# Recognition of a plant SCP2 domain by a minibinder

The target was an SCP2 sterol-binding domain-containing protein from flowering plants (Mesangiospermae): MASSDLKSAALMDQMKAHFSTDAGKAITKKIGLVYQINIAPKKIGFNEEIYVVDLKKGEVTKGPYEGGKPDATFSFTDADFIKIATGKMNPQFAFMRGAMKVKGSLSAAQKFTPDIFPKPSKM

The starting binder had 64 residues: DEDFDRVFSPELREEMRREYMALMEEAERRYGPGSPAARAVSDRNFNRLMREYKERALRARAAQ

Computed backbone of the complex, before any changes:
Amino acid sequence: MASSDLKSAALMDQMKAHFSTDAGKAITKKIGLVYQINIAPKKIGFNEEIYVVDLKKGEVTKGPYEGGKPDATFSFTDADFIKIATGKMNPQFAFMRGAMKVKGSLSAAQKFTPDIFPKPSKM
Amino acid sequence: DEDFDRVFSPELREEMRREYMALMEEAERRYGPGSPAARAVSDRNFNRLMREYKERALRARAAQ
């Protein structure tokens, strides 16, 4: 299932599936923005894979956003993205530590929430 | 709507980060690491600091 050396690729597939659920559809309606997510194997800014999380359409795609400019862009290492997406690291803490870099609209960035990920349920 | 990088310079982020981390450590000492009370305090401190530092940055830009 993972298409690359990044472990986050599987989480992107899970996020795509999440947007088809009732909870996922609710969060896409609530946010309704387009986020770009850059995942670096080791160091932010180097060898990044680009994903677009389109919360207007409930879609996740790989590659740059073809609809113009995303509302906000977030950058992570692979390891840190996994921690954030699985609930092991608070996004606010990640931002303060520099584990999550942010660009774009301030208001759009502030709407980023762990609810865009499937719940970190063991079952 | 303000651009995130133009509001929060690297220097401003570093100052905010230091203050947030100190407050988070104090909350964890007081209420226990990972406790719901410490998390709630840290979330409130995050929101307050973001508001205060944003207002500082915007006032400084307006004064120039």

The site comprised a helical stretch of the target bearing Gln92, Phe93, Phe95 and Met96, a strand from Lys101 to Lys103, and a loop leading through Gly104 to Leu106. The binder met it with an N-terminal loop and two helices. All structures and outcomes came from computation, with no experimental measurement. Each design applied replacements to the best binder so far, called the incumbent.

## Design 1

Four binder replacements conserved charge: Asp1 to Glu, Glu2 to Asp, Arg17 to Lys and Lys54 to Arg. Asp1 had hydrogen-bonded to target Ser105 and Ser107, Glu2 and Lys54 had contacted target Leu106, and Arg17 had engaged target Met96.

Once these were introduced, the predicted interaction weakened, and the starting binder stayed. No reliable binding geometry emerged. Preserving charge evidently did not suffice, perhaps because side-chain length and shape also mattered.

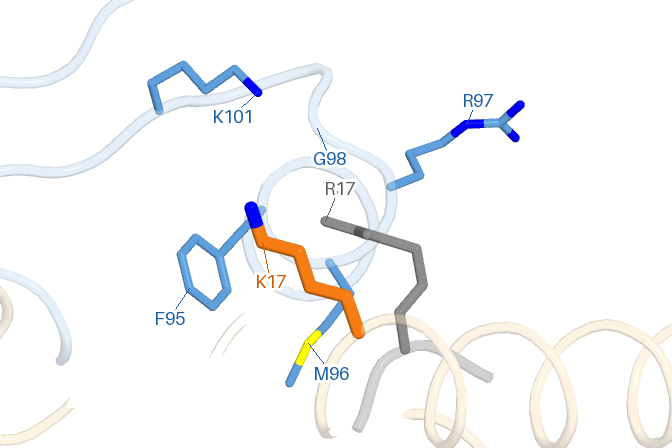
Arg17 to Lys, with the old side chain gray, the new one orange, and target residues including Phe95, Met96 and Arg97 blue. Throughout, dashed lines are the polar contacts of just the one model drawn; the text counts only contacts that most of the models share.

## Design 2

The replacements were Asp5 to Glu in the loop and Arg17 to Ser in the first helix. Asp5 had grazed target Val102 and Lys103, while Arg17 had rested against target Met96 and hydrogen-bonded to its backbone.

The computed binding outlook was strongly positive, and this design became the incumbent. Glu5 packed against target Lys103, and Ser17 kept both interactions with Met96. That target residue also gained a backbone hydrogen bond from binder Arg13 and packing from binder Met21, although Arg13 now lay near the like charge of target Lys101. Glutamate's extra reach may have helped, or the small serine may have let the helix settle closer.

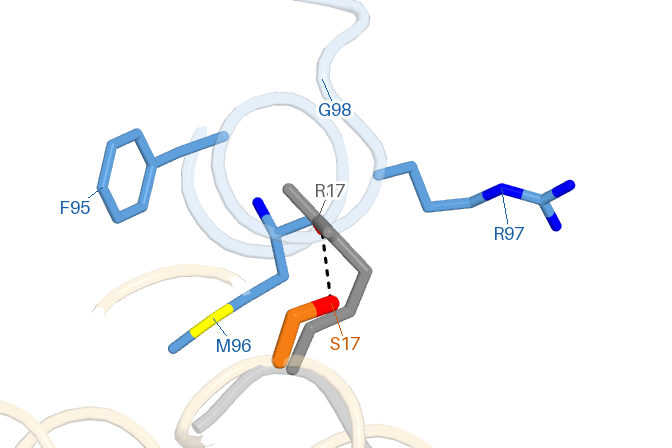
Arg17 to Ser beside target Phe95, Met96 and Arg97.

## Design 3

This design combined Asp1 to Ser, Asp3 to Thr and Arg13 to Glu. Asp1 had bonded to target Ser105 and Ser107, and Asp3 had skimmed target Gly104 and Leu106. Arg13 had hydrogen-bonded to the backbone of target Phe95 and Met96.

With the incumbent as the baseline, the set sharply lowered predicted affinity and was discarded. The binder could not be placed with confidence. Glutamate cannot donate arginine's hydrogen bonds, but the loss could not be assigned to one replacement.

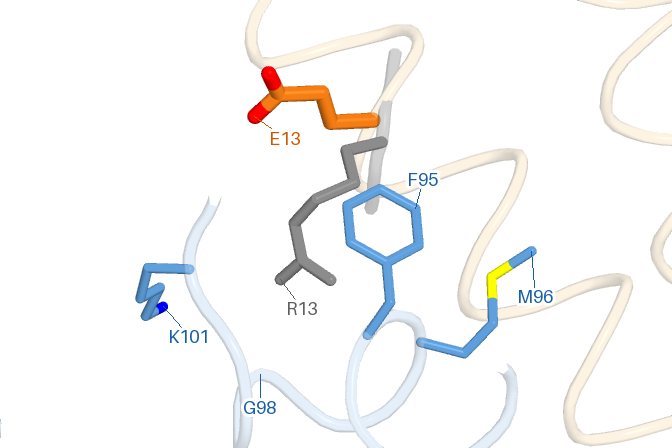
Arg13 to Glu, overlaid on the earlier pose, near target Phe95, Met96 and Lys101.

## Design 4

Asp3 to Thr was paired with Val41 to Ala. Asp3 had lain at the fringe of target Gly104 and Leu106, and Val41, in the second helix, had made no lasting target contact.

Were the binder to take on both, the calculation indicated, it would lose binding strength, so the incumbent stood. Neither new side chain added a contact. Binder Glu5 gained a hydrogen bond to the backbone of target Gly104, while binder Asp1 lost its bond to the backbone of target Ser107. This exchange did not clearly explain the decline.

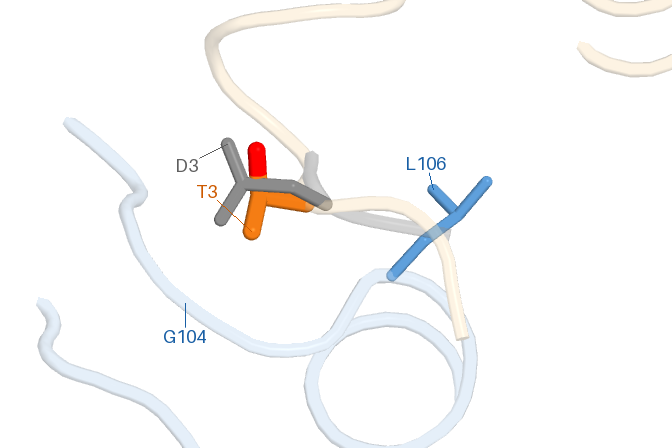
Asp3 to Thr beside target Gly104 and Leu106.

## Design 5

The replacements were Phe4 to Leu, Ser17 to Gln, Arg39 to Glu and Phe46 to Ala. Phe4 had nestled among target Phe95, Val102, Leu106 and Ala109, and Phe46 had covered target Gln92, Phe95 and Met96. Ser17 and Arg39 had touched target Met96 and Asn90, respectively.

Once these were made, modelled binding weakened greatly, and the design was dropped. No dependable complex was obtained. Shrinking both aromatic residues around target Phe95 plausibly removed much hydrophobic packing.

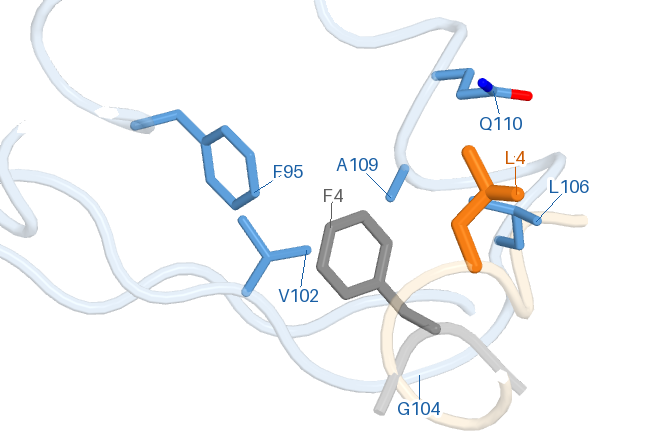
Phe4 to Leu, overlaid on the earlier pose, among target Phe95, Val102 and Leu106.

## Design 6

Asp3 to Thr and Arg13 to Glu were tried with Asp1 intact. Asp3 had been peripheral, whereas Arg13 had leaned on target Phe95 and bonded to the backbone there and at Met96.

The predicted binding outlook was strongly negative, and the incumbent remained. The binder's position was unresolved. An acid near target Lys101 might have seemed preferable to a like charge, but any such benefit was apparently insufficient in this sequence.

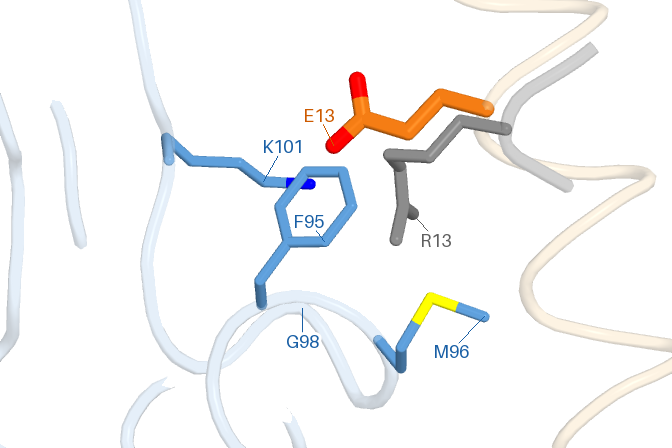
Arg13 to Glu near target Phe95, Met96 and Lys101.

## Design 7

Phe8 to His accompanied Arg13 to Ser. Phe8, in the loop, had lain against target Leu106, and Arg13 had reached target Phe95 and Met96.

Relative to the incumbent, the pair greatly lowered expected affinity and was rejected. No convincing arrangement was found. Histidine is more polar than phenylalanine and serine much shorter than arginine, so packing may have suffered at either position.

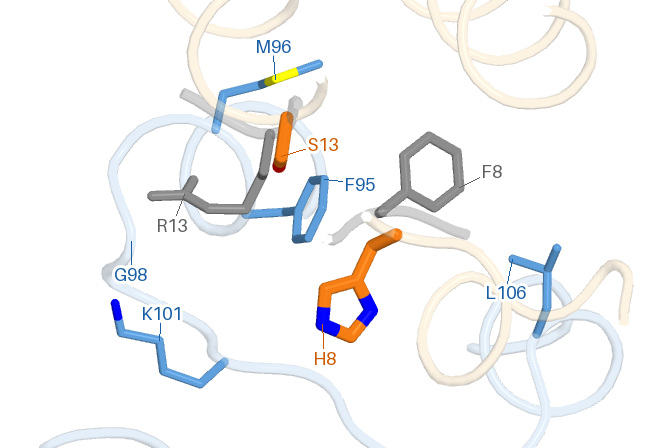
Arg13 to Ser and Phe8 to His, overlaid on the earlier pose, with target Phe95, Met96 and Leu106.

## Design 8

This design made the replacements Asp1 to Pro, Glu2 to Gln and Met16 to Ser. Asp1 and Glu2 had hydrogen-bonded along target Ser105 to Ser107, and Met16, in the first helix, had packed against target Phe95 and Met96.

Had the binder adopted them, the predicted result would have been a large loss of binding, so none was kept. The geometry was uncertain. Serine probably could not supply methionine's nonpolar surface, and proline lacks aspartate's hydrogen-bonding side chain.

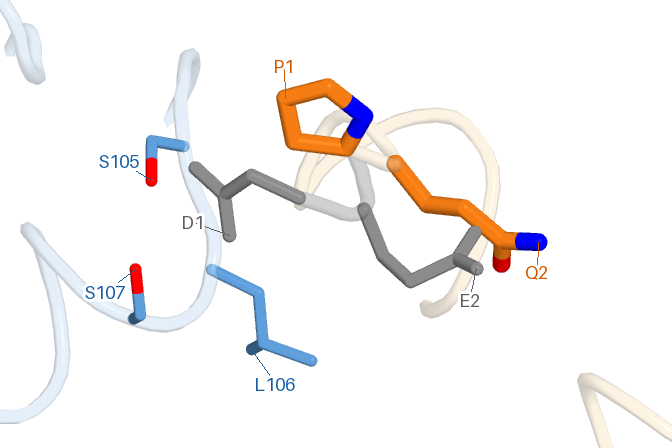
Glu2 to Gln and Asp1 to Pro beside target Ser105, Leu106 and Ser107.

## Design 9

Asp3 to Thr and Arg13 to Glu returned, joined by Asp43 to Ala and Ala57 to Gly in the second helix. Asp3 had brushed target Gly104 and Leu106, and Arg13 had bonded to target Phe95 and Met96. Asp43 had scarcely reached target Asn90 and Gln92, while Ala57 had no stable contact.

Once all four were introduced, the predicted interaction strengthened, giving a new incumbent. Thr3 packed against target Gly104, to whose backbone binder Glu5 now bonded. Glu13 still rested on target Phe95, without arginine's hydrogen bonds or its like charge near target Lys101. Ala43 stayed marginal, and binder Asp1, Glu2 and Phe4 gave up some contact.

Only Ala43 and Gly57 distinguished this sequence from design 6, so one or both reversed the outcome. Removing a carboxylate from the interface rim may have eased the cost of shedding water, but the contacts did not settle the matter.

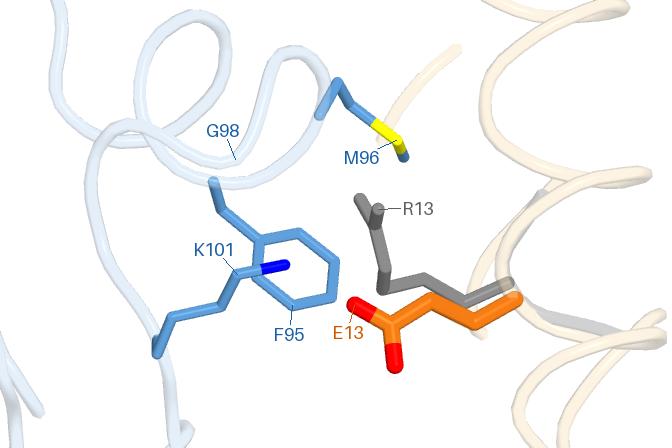
Arg13 to Glu with target Phe95, Met96 and Lys101.

## Design 10

Glu5 to Leu was combined with Met16 to Ala. Glu5 had lain along target Lys103 and bonded to the backbone of target Gly104, while Met16 had covered target Phe95 and Met96.

The computed outlook for binding was very poor, and the incumbent held. No trustworthy pose resulted. Leucine's side chain cannot hydrogen-bond and alanine has little reach, so both loop and helix may have lost their grip.

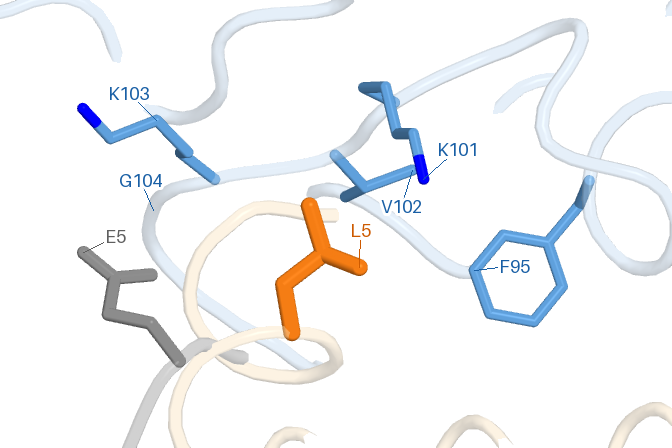
Glu5 to Leu, overlaid on the earlier pose, near target Val102, Lys103 and Gly104.

## Design 11

The replacements were Glu2 to Asp, Phe4 to Leu, Ser17 to Ala and Phe46 to Gln. Glu2, Phe4 and Ser17 had bonded to the target backbone at Leu106, Gly104 and Met96, respectively, and both phenylalanines had touched target Phe95.

Against the incumbent, these lowered predicted affinity steeply and were set aside. The binding mode was undefined. As in design 5, losing both rings was a plausible cause.

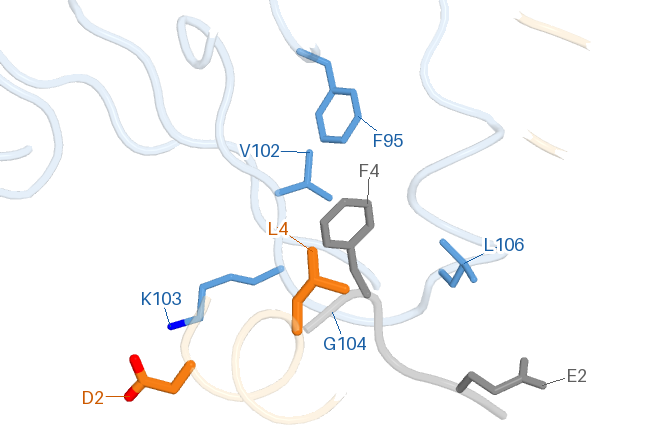
Phe4 to Leu and Glu2 to Asp, overlaid on the earlier pose, with target Phe95, Gly104 and Leu106.

## Design 12

This design carried Thr3 to Asn, Phe4 to Leu, Phe8 to Tyr and Met50 to Tyr. Thr3 had met target Gly104, Phe4 had sat among target Phe95, Val102, Lys103 and Leu106, and Phe8 had grazed that leucine. Met50, in the second helix, had contacted target Phe95 and Met96.

Taking these on would, by the prediction, have cost a great deal of binding, and the incumbent was retained. No well-defined complex formed. Leucine may have underfilled the space left by Phe4, or a rigid tyrosine may have fitted poorly in place of flexible Met50.

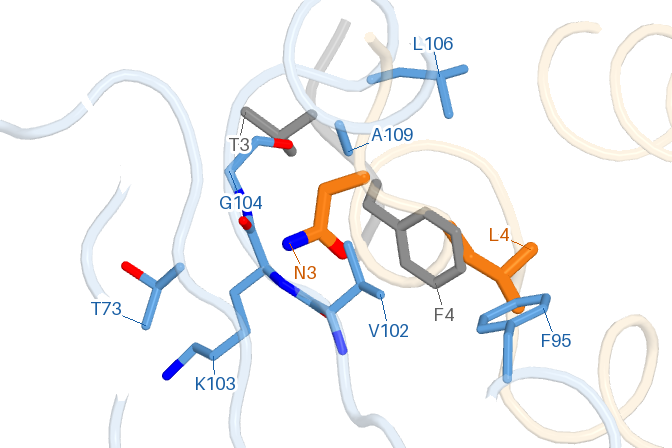
Phe4 to Leu and Thr3 to Asn, overlaid on the earlier pose, near target Phe95, Val102 and Gly104.

## Design 13

Asp1 to Glu, Thr3 to His, Glu5 to Leu and Ser17 to Glu came together. The old loop residues had lined target Lys103 to Ser105, and Ser17 had bonded to the backbone of target Met96.

Once they were in place, the modelled interaction weakened severely, and the design was abandoned. Its placement was unreliable. Hydrogen bonds at binder positions 5 and 17 may have been lost, since leucine is nonpolar and glutamate lacks serine's hydroxyl donor.

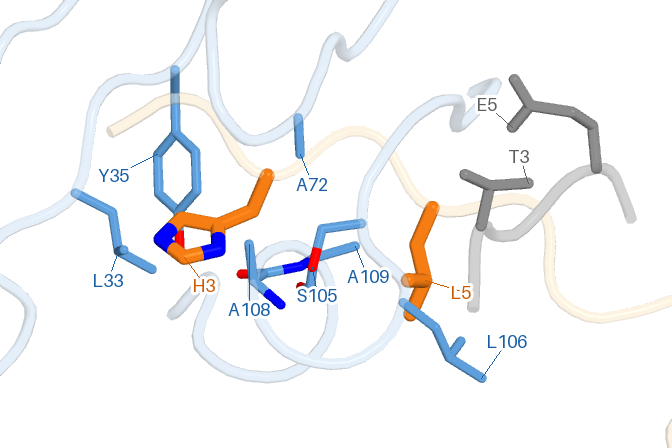
Thr3 to His and Glu5 to Leu, overlaid on the earlier pose, with target Ser105, Leu106 and Ala109.

## Design 14

Phe8 to Trp and Ser17 to Thr each added bulk. Phe8 had only brushed target Leu106, and Ser17 had hydrogen-bonded to target Met96.

The expected binding outlook was decidedly negative, a large decline that left the incumbent in place. The pose could not be established. Threonine retains a hydroxyl, so crowding by its methyl group, or by the larger tryptophan ring, was a possible explanation.

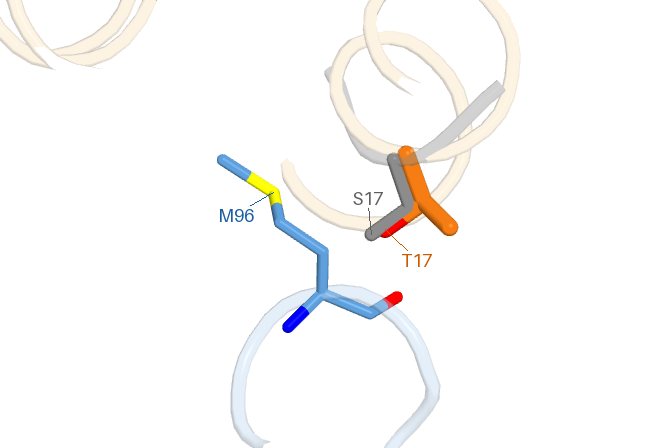
Ser17 to Thr, overlaid on the earlier pose, beside target Met96.

## Design 15

Glu13 to Gln was paired with Phe46 to Met. Both old residues had packed against target Phe95, and Phe46 also against target Gln92 and Met96.

With the incumbent as the baseline, the pair greatly reduced computed affinity and was not adopted. Gln13 kept its contact, while Met46 retained target Gln92 and Met96 but exchanged Phe95 for Phe93. Binder Glu2, Phe4 and Phe8 gained packing, and Thr3 lost it. The added contacts perhaps could not replace an aromatic ring at position 46, although the lost charge at 13 may also have mattered.

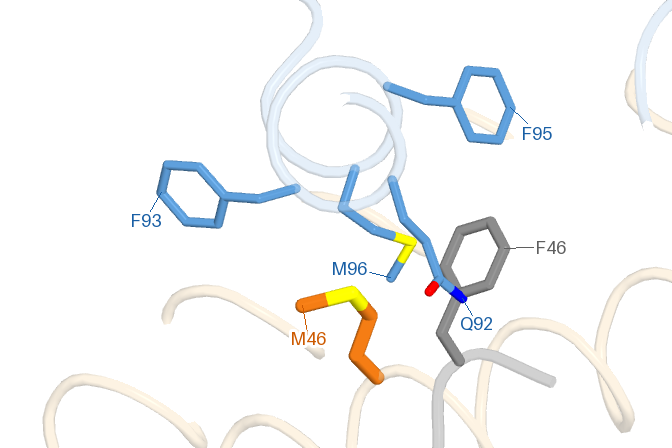
Phe46 to Met among target Gln92, Phe93, Phe95 and Met96.

## Design 16

The replacements were Thr3 to Tyr, Phe4 to Trp, Ala43 to Tyr and Phe46 to Thr. Thr3 and Phe4 had fitted around target Gly104, Ala43 had just reached target Gln92, and Phe46 had spanned target Gln92, Phe95 and Met96.

Were the binder to accept these, the forecast was a heavy loss of binding, so they were discarded. No credible geometry emerged. The larger rings may have crowded the interface while threonine left a gap at 46.

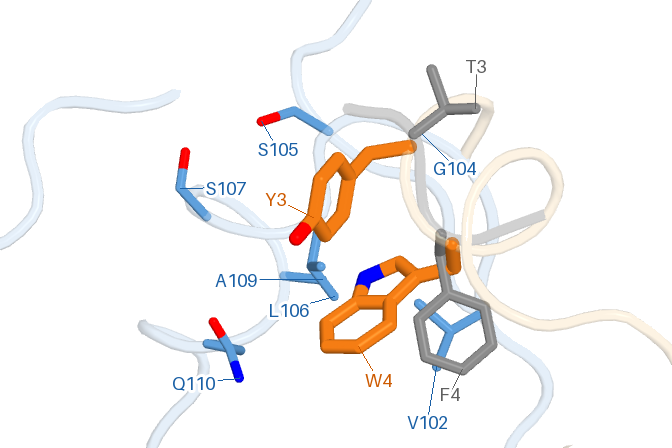
Phe4 to Trp and Thr3 to Tyr, overlaid on the earlier pose, near target Val102, Gly104 and Leu106.

## Design 17

Arg6 to Glu in the loop joined Val41 to Ala and Ser42 to Asn in the second helix. None of the old residues had touched the target consistently.

Once these were introduced, predicted binding strengthened, and the design became the incumbent. The new residues likewise made no persistent contact, so the contacts did not explain the gain. A more negative loop might have suited target Lys101 and Lys103 at a distance, or the binder's own conformation might have benefited.

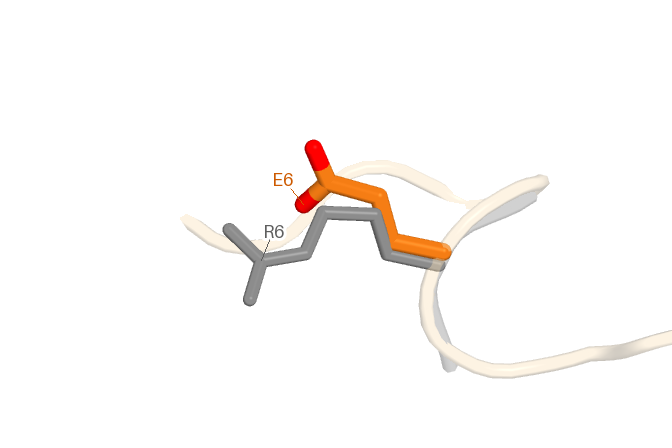
Arg6 to Glu, with no target residue close enough to be drawn.

## Design 18

This design combined Glu2 to Met, Phe4 to Leu and Tyr20 to Arg. Glu2 had paired backbones with target Leu106, Phe4 had packed among target Phe95, Val102, Lys103 and Leu106, and Tyr20 had rested on target Met96.

The modelled binding outlook was strongly unfavorable, and the incumbent stayed. The binder found no secure position. A smaller side chain at 4, or a charge beside the target's nonpolar methionine, could have been responsible.

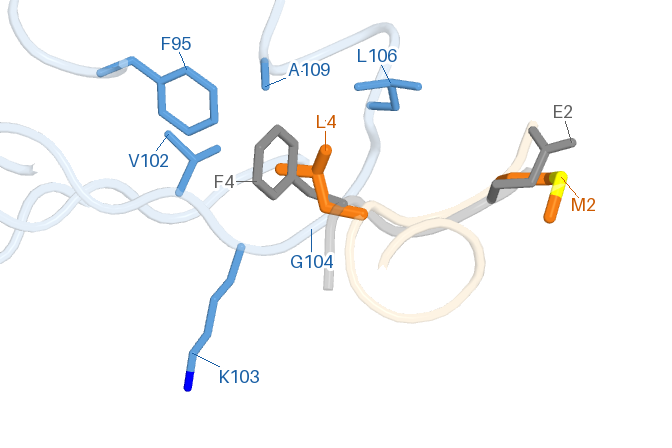
Phe4 to Leu and Glu2 to Met near target Phe95, Val102 and Leu106.

## The resulting binder

Design 17 was the best overall, with predicted binding far better than at the start: DETFEEVFSPELEEEMSREYMALMEEAERRYGPGSPAARAANARNFNRLMREYKERGLRARAAQ

It carried Glu5 and Ser17 from design 2, then Thr3, Glu13, Ala43 and Gly57 from design 9, and its own Glu6, Ala41 and Asn42.

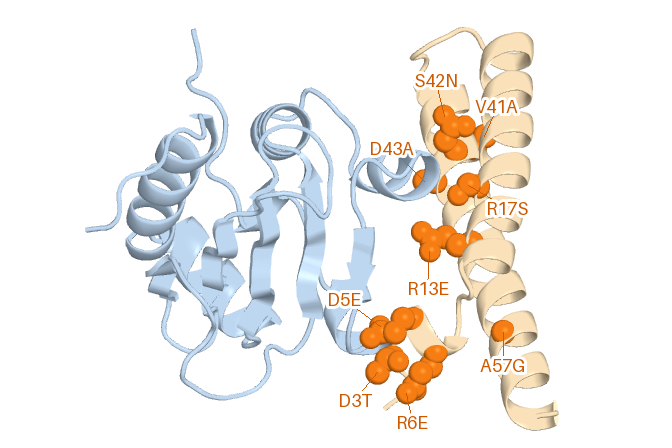
The final complex, with the target pale blue, the binder pale orange and side chains that differ from the start as orange spheres.

## What the target asked of a binder

The predictions favored aromatic and methionine side chains over the target's Phe93, Phe95 and Met96, supplied by binder Met16, Tyr20, Met21, Met24, Phe46 and Met50. Beside them, a small serine at 17 bonded to the target backbone. In the binder's loop, the favored arrangement paired the backbones of Glu2 and Phe4 with target Leu106 and Gly104 and set the Phe4 ring against target Phe95 and Val102. Binder Thr3 and Glu5 flanked that ring, and binder Lys54 packed against target Leu106.

The predictions disfavored designs that replaced Phe4 or Phe46, shortened Met16, made position 5 nonpolar or exchanged Ser17, although each of these changes was tested only alongside others. Glu13 was favored only in a suitable background, and residues with little or no target contact could tip the outcome. The preferred course was to preserve the hydrophobic core and backbone hydrogen bonds while varying the periphery in combination.